Changing a minibinder against DNA endonuclease V

The target was DNA endonuclease V, modelled with this sequence: MITVKDNYLPEEEFTHLYKMMMSYNVLWESSKIVDDTPENVNRNMQMVHFFYDRHAPVDKTIEILYPVLQKVQPCAMIKCKANLVMGTDRLVEHGMHIDVLDAEDRPYIKTSILYMNTCDGYTAFEDGTKVESVANRFVTFPNGLRHTGTSTTNASFRMVINFNYV

The binder began as: EILDIILYFLNYIDDDDPELNAKIKELKEIAKENKDKEVTEEIIKQLRTAIKKIIKELSSIDSDDEIAEAFKTNAKNLLKRVDKLQ

Here is the predicted structure of the unmutated complex.
Amino acid sequence: MITVKDNYLPEEEFTHLYKMMMSYNVLWESSKIVDDTPENVNRNMQMVHFFYDRHAPVDKTIEILYPVLQKVQPCAMIKCKANLVMGTDRLVEHGMHIDVLDAEDRPYIKTSILYMNTCDGYTAFEDGTKVESVANRFVTFPNGLRHTGTSTTNASFRMVINFNYV
Amino acid sequence: EILDIILYFLNYIDDDDPELNAKIKELKEIAKENKDKEVTEEIIKQLRTAIKKIIKELSSIDSDDEIAEAFKTNAKNLLKRVDKLQ
Repeated sequence: MITVKDNYLPEEEFTHLYKMMMSYNVLWESSKIVDDTPENVNRNMQMVHFFYDRHAPVDKTIEILYPVLQKVQPCAMIKCKANLVMGTDRLVEHGMHIDVLDAEDRPYIKTSILYMNTCDGYTAFEDGTKVESVANRFVTFPNGLRHTGTSTTNASFRMVINFNYV
Repeated sequence: EILDIILYFLNYIDDDDPELNAKIKELKEIAKENKDKEVTEEIIKQLRTAIKKIIKELSSIDSDDEIAEAFKTNAKNLLKRVDKLQ
């Protein structure tokens, strides 16, 4: 079941989080988008920042996410990363995936996405459901539900924070 | 489901602290012994006690240790889920 909550954080906390994501406190790395679509072979790069990886925080930048984590109250974080996909002249939709491999059958593992900016990009699911990128929107779904993201055509970038947890 | 969540939580805690590891082992044994059983009030009491020991041990570690702080937060959230079974 896909759940969507708008205005997830209080506006002041969301605005602060956005400013921190755009600050020098958060460093971005280049990374490949998981996408085996042939026409996307030259459009499969993004920037990422890892807050939490391999079941542990990467560094103290996880602290900027405490307002989110206090609402989510995970029993075990698996991975948490921000993704930043640059704008393109036409919308690029990538291939379907699940985030935590080898755990498709564990219904207690969730994926959530906090959308950091409003744009024409979206998260697409195999059943045809699309969740548009709206600033401060939070979507939650089971790890086993295949999904993908898109680029954007009406903003410089599409930024999301992805959470995988129990 | 709660016992599966506990075992998942415990599989990925890896630390050199022998006192913490002893508490982790204690909780893991309770969960394994009861995995195929109904979760009774007695089992819930055992789980609560074992989780509180882990929280106490994690609280004695240097607060600058972000990994220990993350595990402590996770353990407190796990305790809240166990409390809802009562």

All structures and binding outcomes here are computed predictions, with no experimental measurement behind them.

The first design made the changes Glu1→Arg + Phe9→Tyr in the starting binder, the initial parent sequence. The binder's Glu1 had grazed target Tyr108, and its Phe9 had lain at the edge of target Cys75 and Ala76. For this variant, the predicted strength of binding shrank sharply. The model could not place it reliably, so the reversed charge and the added hydroxyl could not be judged separately.

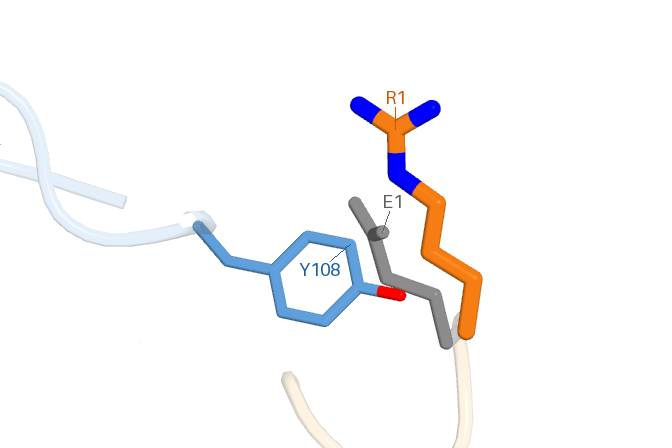
Glu1→Arg near target Tyr108, with the old side chain in gray, the new one in orange and target residues in blue. Throughout, dashed lines are the polar contacts of just the one model drawn; a bond that most other predictions lack is treated as absent in the text.

Next came Tyr8→Ser + Lys80→Tyr. Tyr8, in the binder's first helix, had hydrogen-bonded to target His55 and nestled among target Ile78, Arg106, Tyr108, Ile109 and Val166, while Lys80 had only brushed target Gln73. What the pair produced was much weaker predicted binding, with no dependable bound structure. Serine is too small to fill the space of an aromatic ring, which made it the likelier cause, although neither change was tested alone.

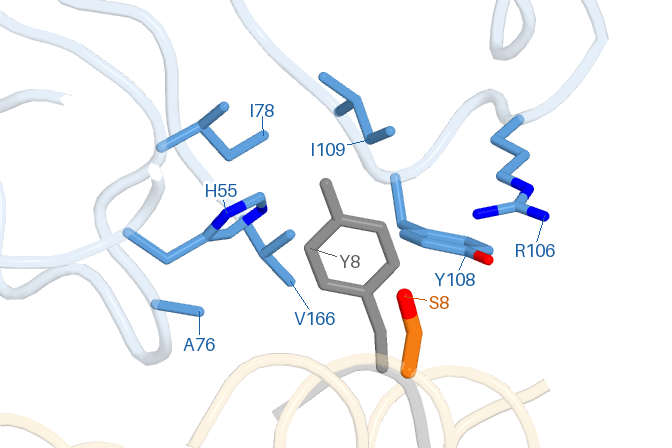
Tyr8→Ser laid onto the parent's pose, with target residues including His55, Ile78, Tyr108 and Val166.

Asp64→Gln + Arg81→Lys altered a loop residue that had skimmed target Lys60 and a fourth-helix residue that had rested on target Cys75 and hydrogen-bonded to the backbone of target Val166. With these changes, predicted binding suffered badly, and the binder's placement became uncertain. Lysine keeps arginine's charge but lacks its flat, hydrogen-bonding guanidinium group. Losing that group, or the acid near target Lys60, may have mattered.

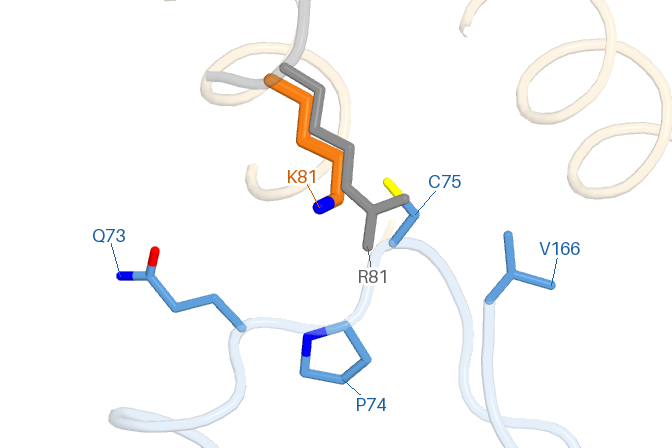
Arg81→Lys with target Gln73, Pro74, Cys75 and Val166.

Tyr12→Trp + Asn74→Phe enlarged two binder side chains, which had leaned on target His55 and Cys75, respectively. For this variant, the computed strength of binding shrank. No trustworthy complex emerged, so crowding by either larger side chain remained only a possible explanation.

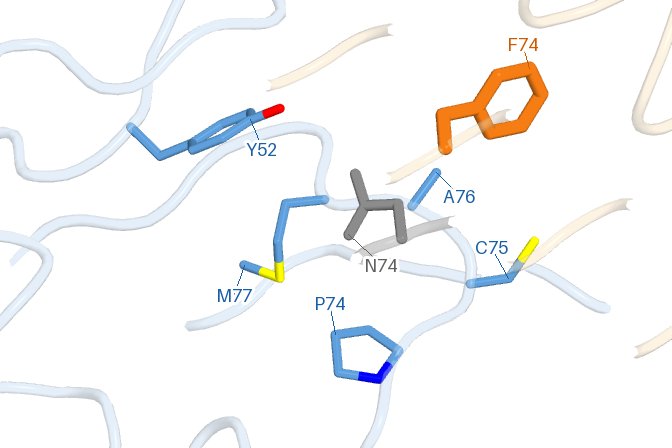
Asn74→Phe with target Tyr52, Pro74, Cys75, Ala76 and Met77.

Tyr12→Leu + Lys80→Ala replaced the ring against target His55 and the lysine at the fringe of target Gln73. The result was essentially unaltered predicted binding, and the parent sequence was kept. Leu12 still met target His55, while Ala80 had no lasting contact. Binder Arg81 gained a hydrogen bond to the backbone of target Gln73, and a few contacts elsewhere slipped. Neither original side chain appeared indispensable.

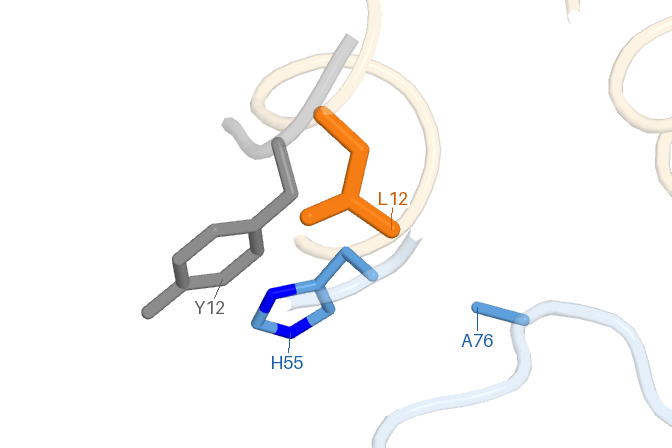
Tyr12→Leu with target His55 and Ala76.

Thr73→Phe changed a residue in the binder's fourth helix that had made no consistent contact with the target. Here, predicted binding improved greatly. The new ring lay against Tyr66, Leu69 and Gln70 of a target helix and against the nearby target Pro74, although binder Asn77 drew away from target Cys75. Phenylalanine probably buried a largely nonpolar patch that threonine was too short to reach. This design became the parent sequence.

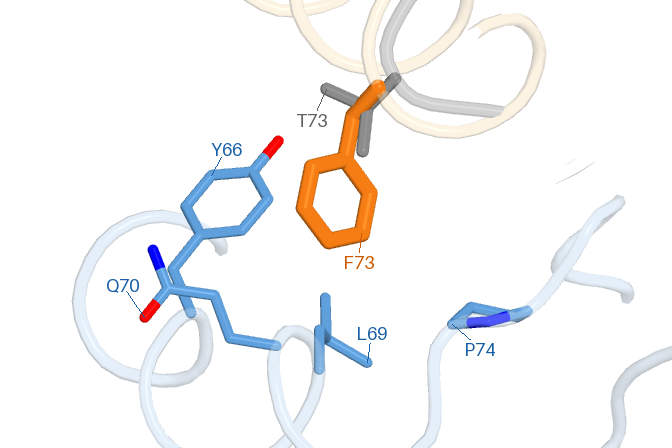
Thr73→Phe with target Tyr66, Leu69, Gln70 and Pro74.

Ile5→Met acted on the binder's first helix, where isoleucine had sat against target Cys75, Tyr108 and Val166. For the Met5 variant, the modelled strength of binding shrank steeply. Methionine touched the same residues, so its own contacts did not explain the drop. Elsewhere, some packing was gained, but binder Tyr8 lost its hydrogen bond to target His55 and binder Glu66 lost its salt bridge with target Lys60. A branched, less flexible side chain may have seated the helix better.

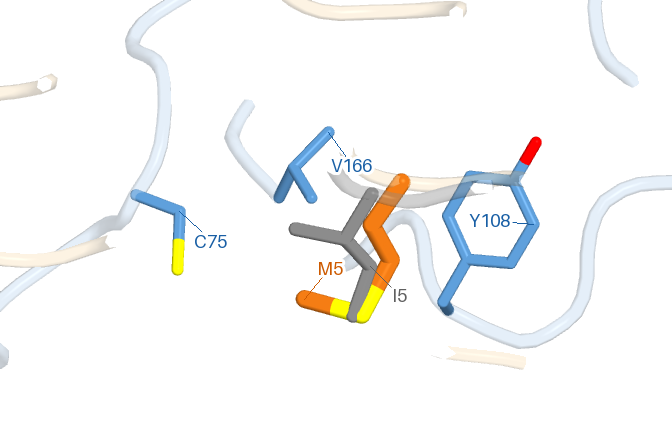
Ile5→Met with target Cys75, Tyr108 and Val166.

Glu1→Lys + Glu66→Lys reversed two charges. In the parent sequence, Glu1 had rested on target Tyr108, and Glu66 had lain along target Pro57, Asp59 and Lys60, forming a salt bridge with the last. What these reversals produced was far weaker predicted binding. Lys1 came away from the target, Lys66 only grazed target Val58, and binder Asp64 lost its backbone hydrogen bond to target Lys60. Repulsion from that lysine was a plausible cause, though the change at position 1 may have contributed too.

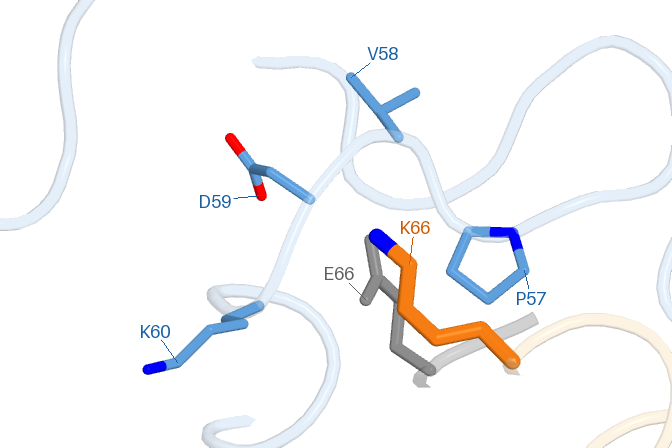
Glu66→Lys with target Pro57, Val58, Asp59 and Lys60.

Arg81→Val shortened the binder side chain that had covered target Cys75. With this change, predicted binding suffered. Valine scarcely reached the cysteine, and although some contacts formed elsewhere, the binder's Glu1, Ile5 and Tyr8 each gave up an interaction. Together with the earlier lysine design, this suggested that both arginine's reach and its particular head group were useful.

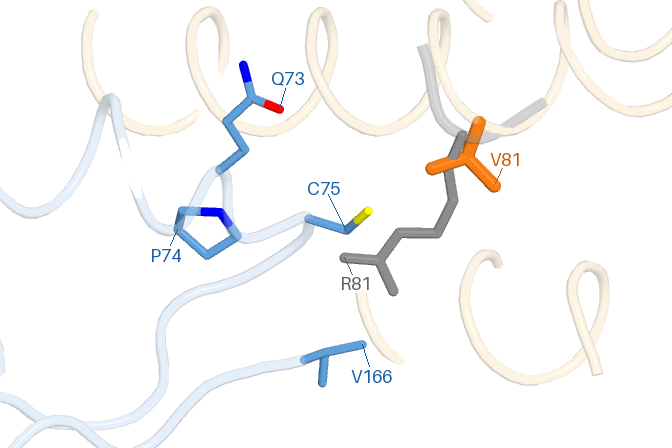
Arg81→Val with target Gln73, Pro74, Cys75 and Val166.

Asp65→Val changed a binder loop residue that had only lightly touched target Lys60. For this variant, the predicted strength of binding shrank considerably. Valine found no stable partner, and the binder lost the backbone hydrogen bond from Asp64 to target Lys60, along with contacts from Glu66 to target Pro57 and from Ala70 to target Tyr52. Aspartate may have shaped the loop leading into the fourth helix, or attracted the lysine from a distance.

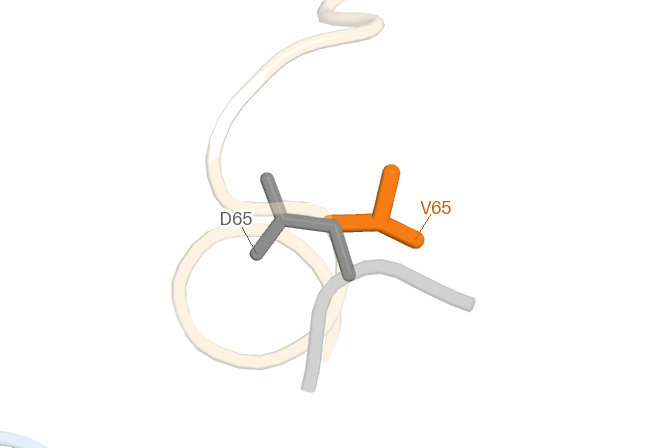
Asp65→Val, with no target residue close enough to be drawn.

Tyr12→His put a smaller ring where the binder's tyrosine had met target His55. What it produced was tighter predicted binding. His12 kept that contact, and binder Ile67 newly reached target Ala56. A compact, polar ring may have let the binder settle more closely, consistent with leucine being tolerated and the tryptophan design faring worse, but the contacts offered little further explanation. His12 joined Phe73 in the parent sequence.

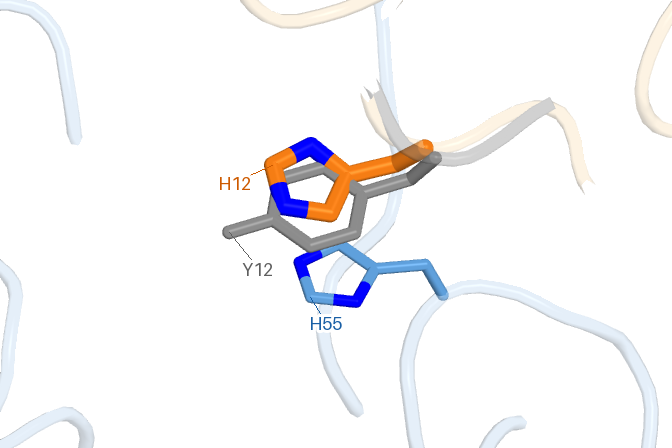
Tyr12→His with target His55.

Glu1→Met removed the charged side chain at the binder's tip, which had lain against target Tyr108. On this change, predicted binding suffered heavily. Methionine still touched the tyrosine, but hydrogen bonds from binder Tyr8 to target His55 and from the backbone of binder Asp64 to target Lys60 vanished, as did the contact of binder Ala70 with target Tyr52. These distant losses had no obvious local cause. The arginine and lysine designs had also fared poorly, hinting that the negative charge helped, perhaps by stabilizing the start of the helix.

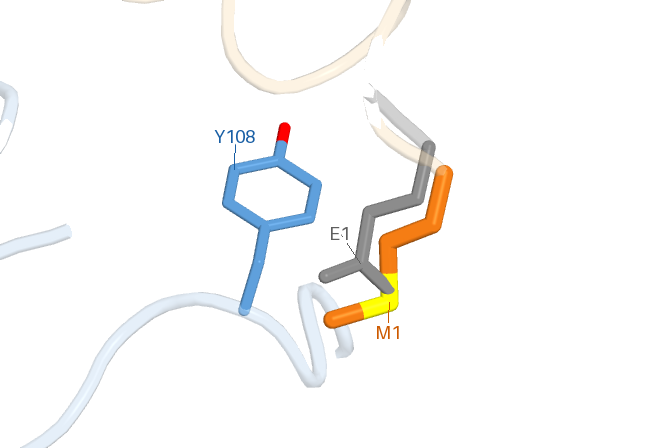
Glu1→Met with target Tyr108.

Asp4→Pro + Arg81→Asn replaced binder residues that had contacted target Tyr108 and Cys75, respectively. For this variant, the expected strength of binding shrank drastically, and the model settled on no reliable arrangement. Proline can distort a helix, and asparagine lacks arginine's reach, so either could have been responsible.

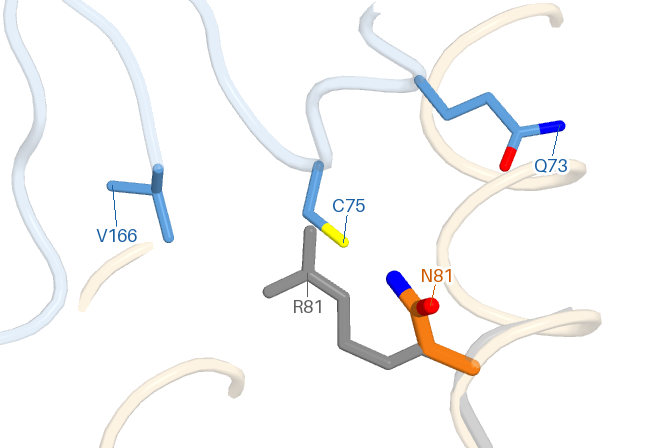
Arg81→Asn laid onto the parent's pose, with target Gln73, Cys75 and Val166.

Phe9→Ile + Asn74→Gly changed both of the binder's contacting helices. Phe9 had only skirted target Cys75 and Ala76, whereas Asn74 had pressed on both and hydrogen-bonded to target Tyr52. What the pair produced was tighter predicted binding. Ile9 fitted against target Cys75, Ala76 and Val166, while Gly74 made only slight contact. Binder Asp4 gained a salt bridge with target Arg106 and a hydrogen bond to target Tyr108, although binder Tyr8 lost its hydrogen bond to target His55. Less bulk may have allowed a closer fit, in keeping with the poorer designs that had enlarged these positions. Neither change could be credited alone, and both entered the parent sequence.

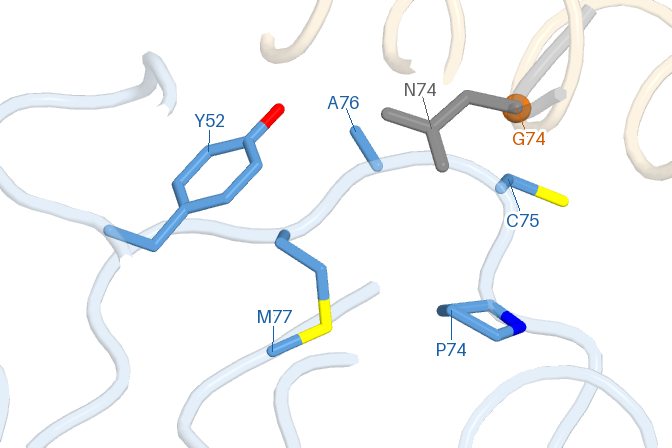
Asn74→Gly with target Tyr52, Pro74, Cys75, Ala76 and Met77.

Asn77→Asp altered a binder side chain that had lain along target Gln73, Pro74 and Cys75 and hydrogen-bonded to the proline's backbone. With this change, predicted binding suffered severely, and no credible docked structure remained. Asparagine's amide can donate a hydrogen bond to a backbone carbonyl. Aspartate has nearly the same shape but cannot, and it probably placed a negative charge against that oxygen.

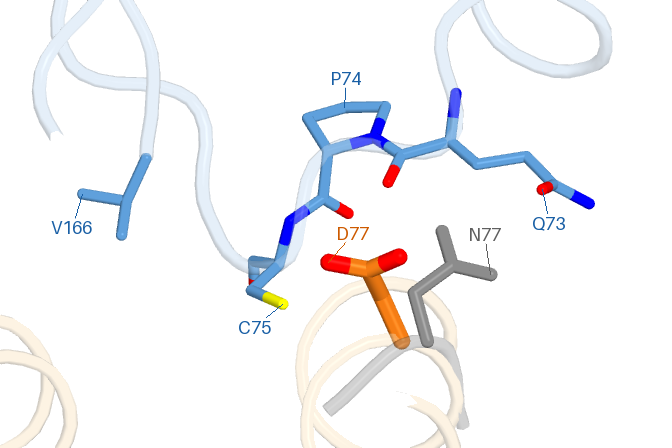
Asn77→Asp laid onto the parent's pose, with target Gln73, Pro74, Cys75 and Val166.

Ala70→Met lengthened a fourth-helix residue of the binder that had sat against target Tyr52 and Pro57. For this variant, the predicted strength of binding persisted at about the same level. Methionine kept those contacts and reached target Leu69, but binder Phe73 lost touch with target Tyr66. The gain and loss may have cancelled, and the parent sequence was retained.

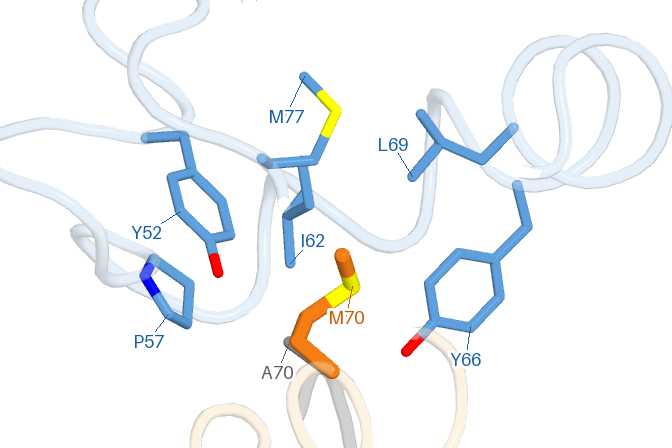
Ala70→Met with target residues including Tyr52, Pro57, Tyr66 and Leu69.

The best design overall carried Phe9→Ile + Tyr12→His + Thr73→Phe + Asn74→Gly. Its predicted binding was far better than that of the starting binder, and its interface was modelled with confidence.

Its sequence was: EILDIILYILNHIDDDDPELNAKIKELKEIAKENKDKEVTEEIIKQLRTAIKKIIKELSSIDSDDEIAEAFKFGAKNLLKRVDKLQ

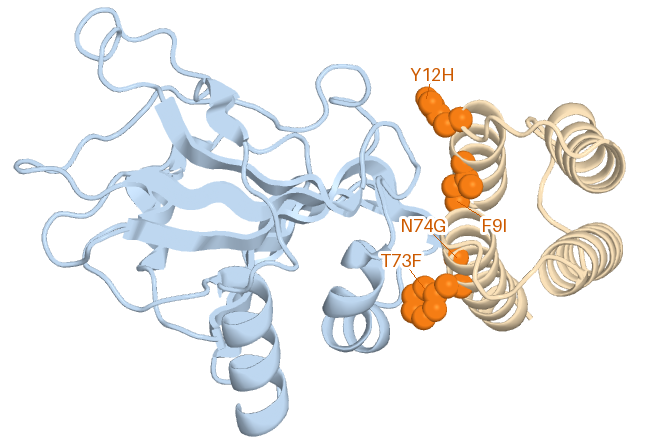
The whole final complex, with the target in pale blue, the binder in pale orange and the side chains that differ from the start as orange spheres.

Against this target, the predictions favored a binder with an aromatic ring at position 73, covering target Tyr66, Leu69, Gln70 and Pro74. In the first helix they favored Ile5 and Tyr8 against the surface around target Tyr108 and Val166, and a compact histidine at position 12 beside target His55. Around target Cys75 they favored Ile9 together with Gly74, a hydrogen-bond donor at Asn77 and the long side chain of Arg81. Acidic residues suited the edges, with the binder's Glu1 and Asp4 near target Tyr108, Asp4 also pairing with target Arg106, and the binder's Asp64, Asp65 and Glu66 near target Lys60.

The predictions argued against removing or reversing those charges, putting methionine at binder position 5 or aspartate at 77, or shortening Arg81. Less certainly, because the changes came in pairs, they disfavored a small residue at 8, proline at 4 and larger rings at 9, 12 or 74. Extra bulk at position 70 brought no predicted benefit.